Interviewer: The target is the intein N-terminal splicing region from Lachnospiraceae.

Target sequence: MAKKETLKVEKEKKVTTTKKETKEVQIYFQYGDREVNESDVNEKIKSALEEQGHKESIKTMDIYVKPEENAAYYVVNKTETGKVELF

Starting nanobody, numbered sequentially along the chain: QVQLQESGGGLVQAGGSLRLSCAASGRTFSILHMGWFRQAPGKEREFVATVDWRNGSIVYADFVKGRFTLSRDNAKNMVYLQMNSLKPEDTAVYYCGALLFVERGGDTELAFYWGQGTQVTVSS

Here is the predicted structure of the unmutated complex.
């Protein structure tokens, strides 16, 4: 029985120098038989920003994941937007 | 075409009040966030207040310090900014801003839209 989906909600984790007691949190987005983790989504967004020539420091990032559209939408610093393929 | 229309600006004495309104209208869209920004002469545009359309939570800039209150009318796609205890340093053009999902040509885009601005002038 391999269909138990576990959704782990993750806030930006704090990585400390004494890491033994701090566990990494991973978030997986699953839809049907497709899956992608948060790290891969972040990398896709980073690549998209680099392709657009983004130079400003990133103070905030909001990501709206829409698995039914196969898309993640992002907002940088509240007003700069974009879209990447989710899976 | 999506439009944001502000109203309610004007000239007021220090200590006075104004209420700004903004309506979003146009083709098929859904609001994610909507709110207010301002720009004084020679300064960069700065955040004032915004509401998350999904859950109604509101964020204010620190300088507001309880003097301004953001509210909305979900059904009419409107936000309001009640500005009380106005100071000369509140003088600026106030812009409505909205983060919208917009349907275009069978595709969805996320984009930030600006209104044309409304002048608020606070005299001593």
């Amino acid at each position: 029985m391999a269909k138990k989906e576990t959704l782990k909600v993750e806030k930006e984790k704090k990585v400390t120098t004494t890491k033994k007691e701090t566990k990494e949190v991973q978030i997986y987005f699953q839809y049907g038989d497709r899956e992608v983790n948060e790290s891969d989504v972040n990398e896709k967004i980073k690549s998209a920003l680099e392709e657009q020539g983004h130079k400003e420091s990133i103070k905030t990032m909001d990501i709206y994941v829409k698995p039914e559209e196969n898309a993640a939408y992002y907002v940088v610093n509240k007003t700069e937007t974009g879209k990447v393929e989710l899976f | 075409q999506v439009q944001l229309q502000e109203s309610g600006g004007g000239l007021v004495q220090a200590g006075g009040s104004l209420r700004l309104s903004c309506a979003a209208s146009g083709r098929t869209f859904s609001i994610l966030h909507m709110g207010w920004f301002r720009q004084a002469p020679g300064k960069e545009r700065e955040f004032v207040a915004t509401v998350d359309w999904r859950n109604g939570s509101i964020v204010y800039a620190d300088f507001v310090k309880g003097r301004f209150t953001l509210s909305r009318d979900n059904a009419k796609n409107m936000v309001y900014l009640q500005m009380n205890s106005l100071k000369p340093e509140d003088t600026a053009v106030y812009y409505c801003g909205a983060l919208l999902f917009v349907e275009r040509g069978g595709d969805t885009e996320l984009a930030f839209y600006w209104g044309q601005g409304t002048q608020v002038t606070v005299s001593s």

Designer: All structures and binding effects here are computed, not measured, and may be mistaken.

Interviewer: What happens with Phe101Ser, Asp107Trp and Leu110Asn in the binder's CDR3 loop?

Designer: Originally, Phe101 rests against target Lys66 and Tyr73, Asp107 forms a salt bridge with target Lys83, and Leu110 touches target Tyr73 and Thr81. Predicted binding is greatly reduced, with no reliable pose. Losing hydrophobic contact and a charge pair together probably costs too much.

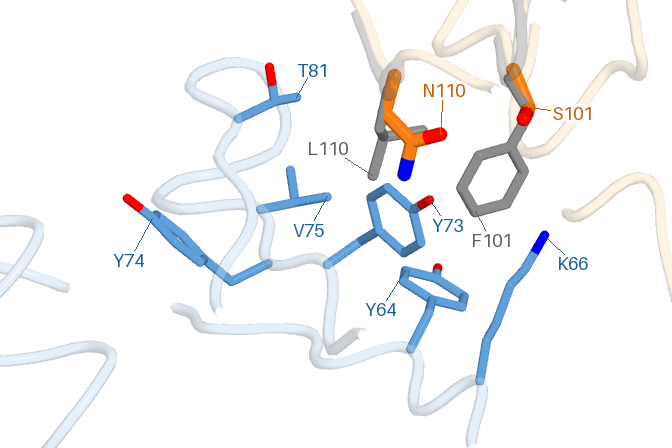
Leu110Asn and Phe101Ser overlaid on the earlier pose near target Tyr73, with old side chains gray, new ones orange and target residues blue. Only one of the repeated predictions is pictured each time, with dashes for its possible hydrogen bonds; the text follows the consensus of the predictions, so the two can differ.

Interviewer: What about Leu32Phe and His33Phe in CDR1, with Phe101Tyr?

Designer: Leu32 touches target Tyr64, His33 hydrogen-bonds to it, and Phe101 meets target Lys66 and Tyr73. Predicted binding falls sharply, and placement is uncertain. Phenylalanine cannot keep that hydrogen bond, and the larger rings may crowd the site.

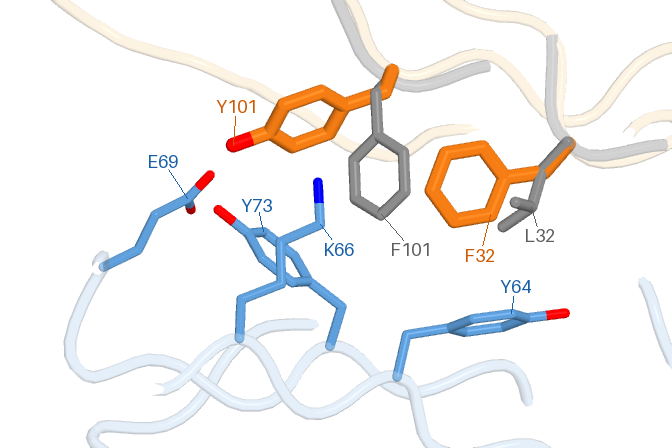
Phe101Tyr and Leu32Phe on the earlier pose, near target Tyr64 and Tyr73.

Interviewer: And Leu32Pro with Phe101Pro?

Designer: These replace the leucine on target Tyr64 and the ring on target Lys66 and Tyr73. The result is a large reduction in predicted binding, without a dependable pose. Proline restricts the backbone and could distort either loop.

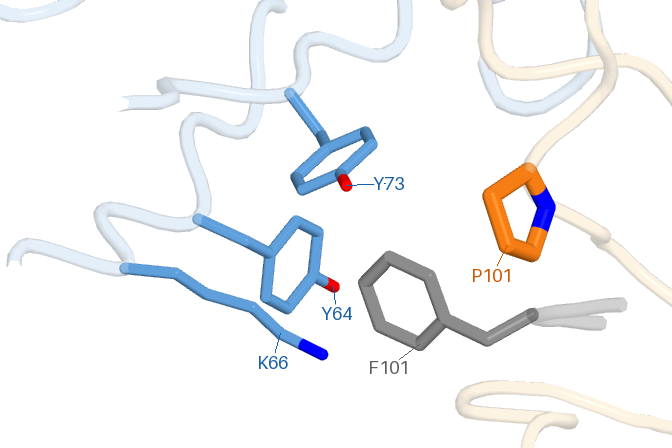
Phe101Pro on the earlier pose, beside target Tyr64, Lys66 and Tyr73.

Interviewer: How do Leu32Ile, Thr108Phe and Phe112Tyr fare?

Designer: The original residues touch target Tyr64, Tyr73 and Thr79, respectively, and Thr108 has a backbone hydrogen bond to target Lys83. Predicted binding is much reduced. Extra bulk at 108 may interfere, but no trustworthy structure shows which substitution matters.

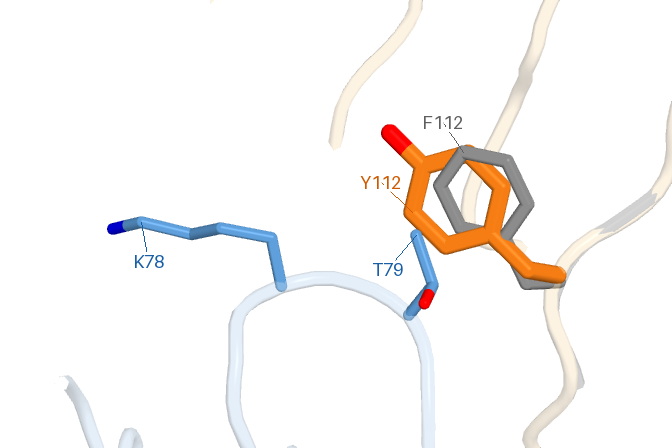
Phe112Tyr on the earlier pose, beside target Lys78 and Thr79.

Interviewer: Suppose Phe101Leu accompanies Phe112Trp?

Designer: Phe101 lies against target Lys66 and Tyr73, and Phe112 against target Thr79. Predicted binding is reduced. Leu101 trades Lys66 for target Tyr64, while Trp112 touches target Lys78 and hydrogen-bonds to its backbone. Binder Thr108 gains a hydrogen bond to target Glu69 but loses its backbone bond to target Lys83, so the rearrangement may cost more than it adds.

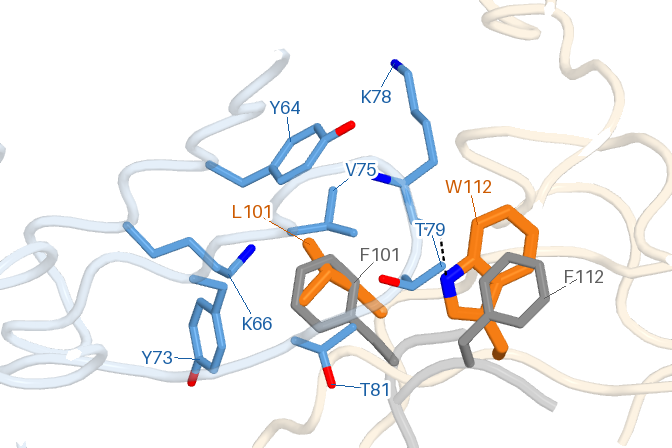
Phe101Leu and Phe112Trp with target Tyr64, Tyr73, Lys78 and Thr79.

Interviewer: What of Phe101Glu, Asp107Ser and Phe112Leu?

Designer: The old rings cover target Lys66, Tyr73 and Thr79, and Asp107 pairs with target Lys83. Predicted binding drops steeply, leaving no clear pose. Glutamate near Lys66 apparently cannot make up for the missing rings and salt bridge.

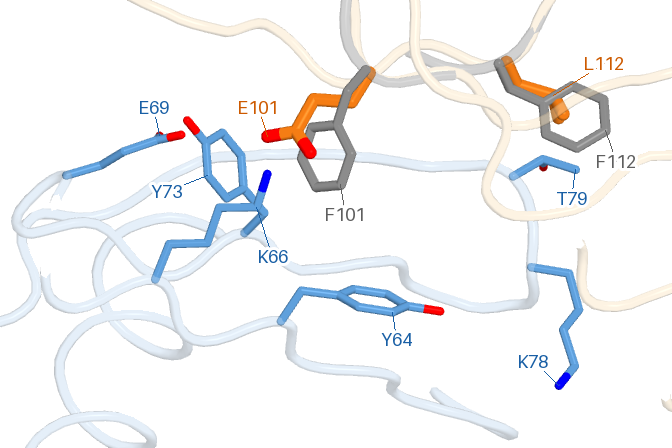
Phe112Leu and Phe101Glu on the earlier pose, near target Lys66, Tyr73 and Thr79.

Interviewer: And Thr108Ser with Leu110Ala?

Designer: Both original residues touch target Tyr73, with backbone hydrogen bonds to target Lys83 and Thr81, respectively. This greatly reduces predicted binding, and the pose is unresolved. Smaller side chains probably leave Tyr73 poorly covered.

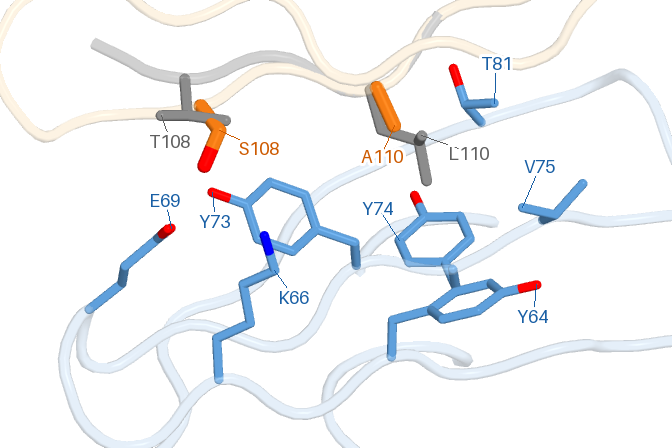
Leu110Ala and Thr108Ser on the earlier pose, around target Tyr73 and Thr81.

Interviewer: What follows from Phe101Val and Thr108Asp?

Designer: Phe101 and Thr108 share target Tyr73. Predicted binding is far lower, with no settled placement. Valine offers less surface, and aspartate might repel nearby target Glu69.

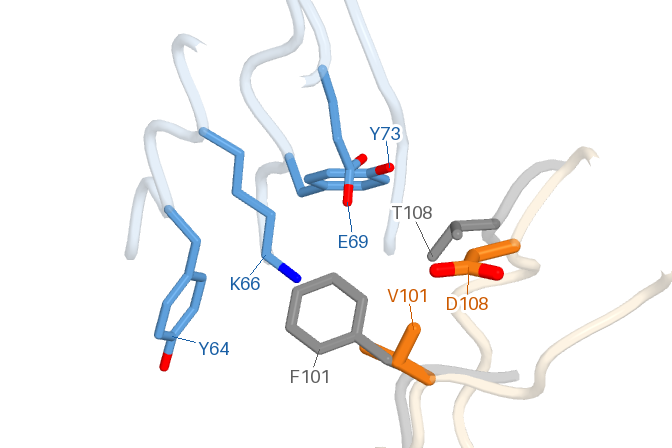
Thr108Asp and Phe101Val on the earlier pose, near target Glu69 and Tyr73.

Interviewer: How about Leu32Ile, His33Ile and Asp107Trp?

Designer: Leu32 and His33 engage target Tyr64, while Asp107 pairs with target Lys83. Predicted binding is heavily reduced, and no reliable pose emerges. Losing the hydrogen bond and salt bridge is a plausible cause. The starting design remains the running best.

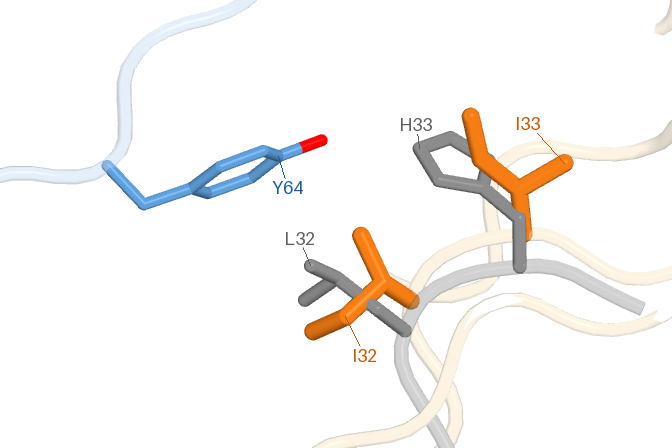
Leu32Ile and His33Ile beside target Tyr64.

Interviewer: What do Leu110Ile and Phe112Tyr do?

Designer: Leu110 sits against target Tyr73 and Thr81, and Phe112 against target Thr79. Predicted binding is improved, and both substitutions enter the running best. The pose shifts: Ile110 keeps leucine's contacts and adds target Tyr64, while Tyr112 touches target Lys78 and Thr81 and hydrogen-bonds to the Lys78 backbone. Binder Phe47, Thr50 and Val59 also reach Lys78. A reshaped hydrophobic side chain and an added hydroxyl may fit more closely, though neither is tested alone.

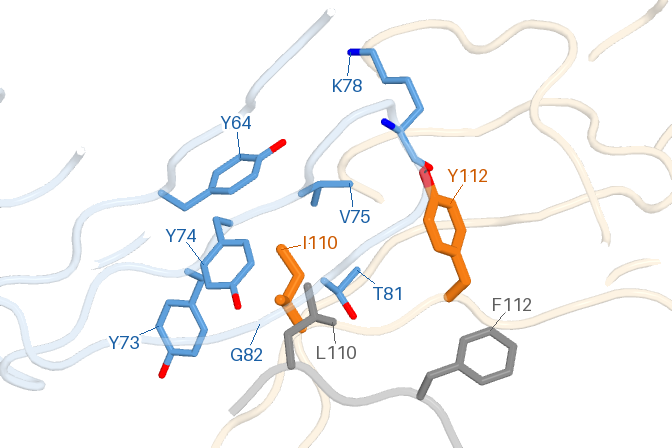
Leu110Ile and Phe112Tyr with target Tyr64, Tyr73, Lys78 and Thr81.

Interviewer: From there, what about Gly56Tyr and Ile110Asn?

Designer: Gly56 in CDR2 has no consistent target contact, while Ile110 touches target Tyr64, Tyr73 and Thr81. Against the new running best, predicted binding is greatly reduced and the pose uncertain. A polar amide may suit that aromatic patch poorly, or CDR2 may need glycine's flexibility.

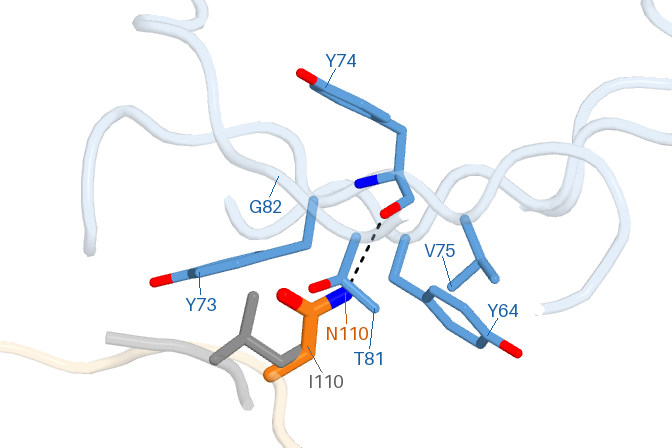
Ile110Asn among target Tyr64, Tyr73 and Thr81.

Interviewer: And His33Glu with Leu99Glu?

Designer: His33 hydrogen-bonds to target Tyr64, and Leu99 rests on target Val75. There is a large loss of predicted binding, with no credible placement. Glu33 might repel target Asp62, while Glu99 would put a charge against hydrophobic surface.

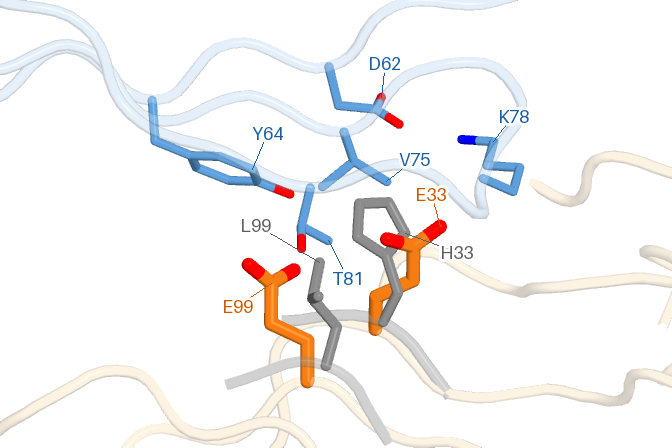
His33Glu and Leu99Glu on the earlier pose, near target Asp62, Tyr64 and Val75.

Interviewer: How does the variant with Leu99Phe and Phe101Asn compare?

Designer: Leu99 meets target Val75, and Phe101 now spans target Tyr64, Lys66 and Tyr73. Predicted binding is sharply reduced, without a clear pose. A ring at 99 may be too bulky, and asparagine probably cannot replace the ring at 101.

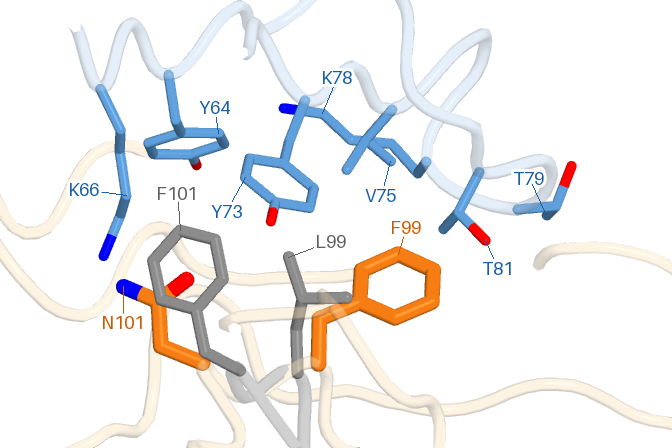
Leu99Phe and Phe101Asn near target Tyr64, Tyr73 and Val75.

Interviewer: What about His33Lys, Arg104Thr and Thr108Leu?

Designer: His33 bonds to target Tyr64, Arg104 has no lasting contact, and Thr108 touches target Tyr73. This variant improves predicted binding and becomes the running best. Lys33 forms a salt bridge with target Asp62, although it approaches the like-charged target Lys78. Leu108 covers target Lys66, Glu69 and Tyr73 and keeps the backbone bond to target Lys83, which now also pairs with binder Glu109. Thr104 has no stable partner.

Binder Thr50 and Val59 leave Lys78, and the binder's own Asp62 loses a salt bridge to target Lys59. The new charge pairs and broader packing likely outweigh those losses, but the credit belongs to the combination.

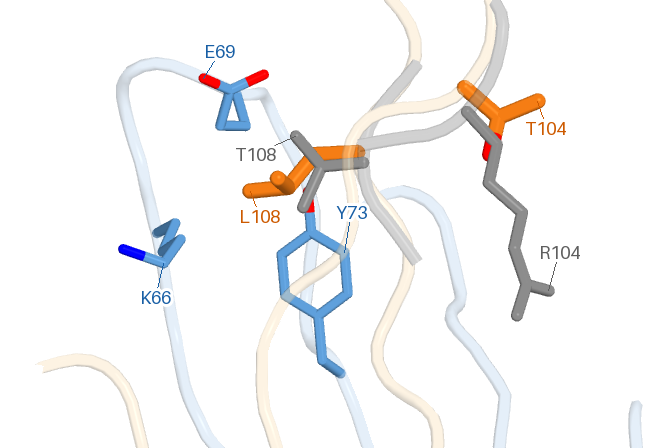
Thr108Leu and Arg104Thr with target Lys66, Glu69 and Tyr73.

Interviewer: What happens with Lys33Gly and Leu108Phe?

Designer: Lys33 pairs with target Asp62, and Leu108 lies across target Lys66, Glu69 and Tyr73. Predicted binding falls far below that of the running best. Gly33 makes no regular contact, Phe108 retains only Tyr73 and its backbone bond, and binder Glu109 loses target Lys83. Missing salt bridges and narrower packing could both contribute.

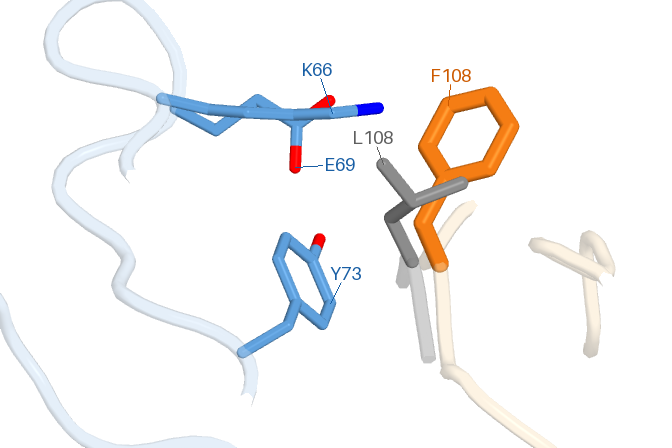
Leu108Phe beside target Lys66, Glu69 and Tyr73.

Interviewer: And Leu99Ile, Leu108Ile and Glu109Asp?

Designer: Leu99 touches target Val75, Leu108 covers the target's Tyr73 patch, and Glu109 pairs with target Lys83. Conservative as these substitutions are, predicted binding is greatly reduced, with no dependable pose. Branching nearer the backbone may spoil the fit, and aspartate may be too short.

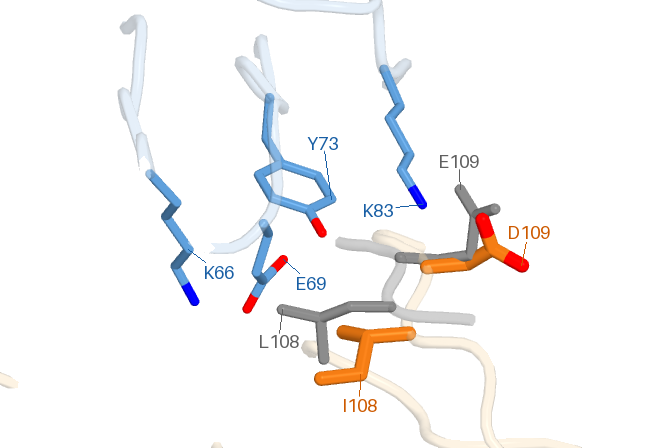
Leu108Ile and Glu109Asp near target Tyr73 and Lys83.

Interviewer: How about Phe101Arg, Leu108Val and Glu109Asp?

Designer: Phe101 and Leu108 share target Lys66 and Tyr73, while Glu109 engages target Lys83. Predicted binding is much reduced, and placement is unresolved. Arginine might repel Lys66, and the other substitutions shorten side chains that reached the target.

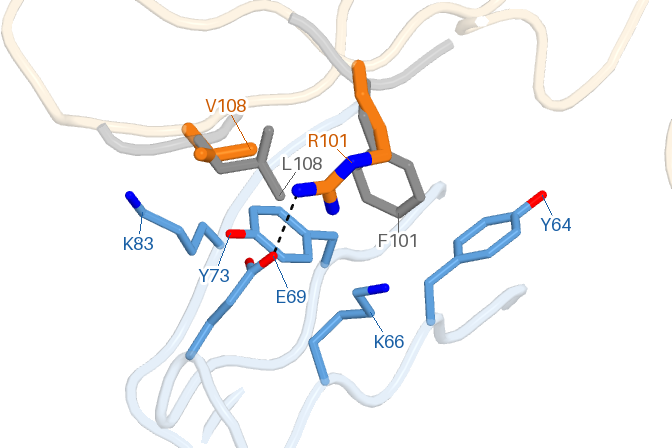
Leu108Val and Phe101Arg near target Tyr64, Lys66 and Tyr73.

Interviewer: Which design is best overall?

Designer: The one carrying His33Lys, Arg104Thr, Thr108Leu, Leu110Ile and Phe112Tyr. Its predicted binding is greatly improved over the start, with moderate confidence in the modelled interface.

Final sequence: QVQLQESGGGLVQAGGSLRLSCAASGRTFSILKMGWFRQAPGKEREFVATVDWRNGSIVYADFVKGRFTLSRDNAKNMVYLQMNSLKPEDTAVYYCGALLFVETGGDLEIAYYWGQGTQVTVSS

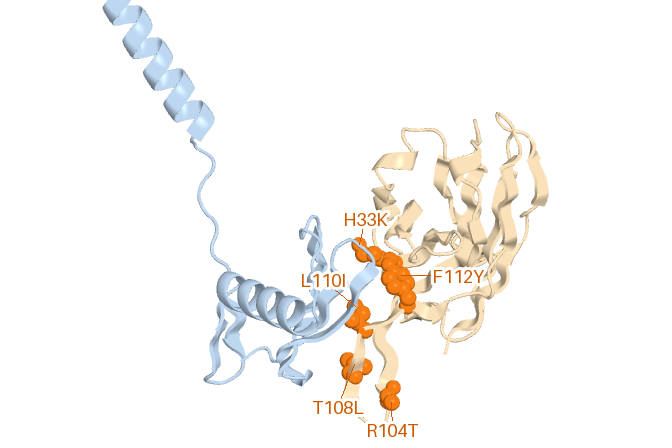
The final complex, with the target pale blue, the binder pale orange and changed side chains as orange spheres.

Interviewer: What does this target want from a binder?

Designer: The predictions favor hydrophobic cover over target Tyr64, Tyr73 and Val75, supplied by binder Leu32, Leu99, Phe101, Leu108 and Ile110. Backbone hydrogen bonds link binder positions 108 and 110 to target Lys83 and Thr81, and binder Tyr112 offers a ring that can hydrogen-bond to the target's Lys78 backbone. Around this core they favor complementary charges: binder Lys33 facing target Asp62, and binder Asp107 and Glu109 facing target Lys83.

They disfavor variants that put polar residues, charges or proline into the core, replace Phe101 or remove those salt bridges. Shape seems to matter too, since variants swapping Leu108 for phenylalanine, isoleucine or valine all fare much worse. Because every variant combines substitutions, these preferences for individual positions remain inferences.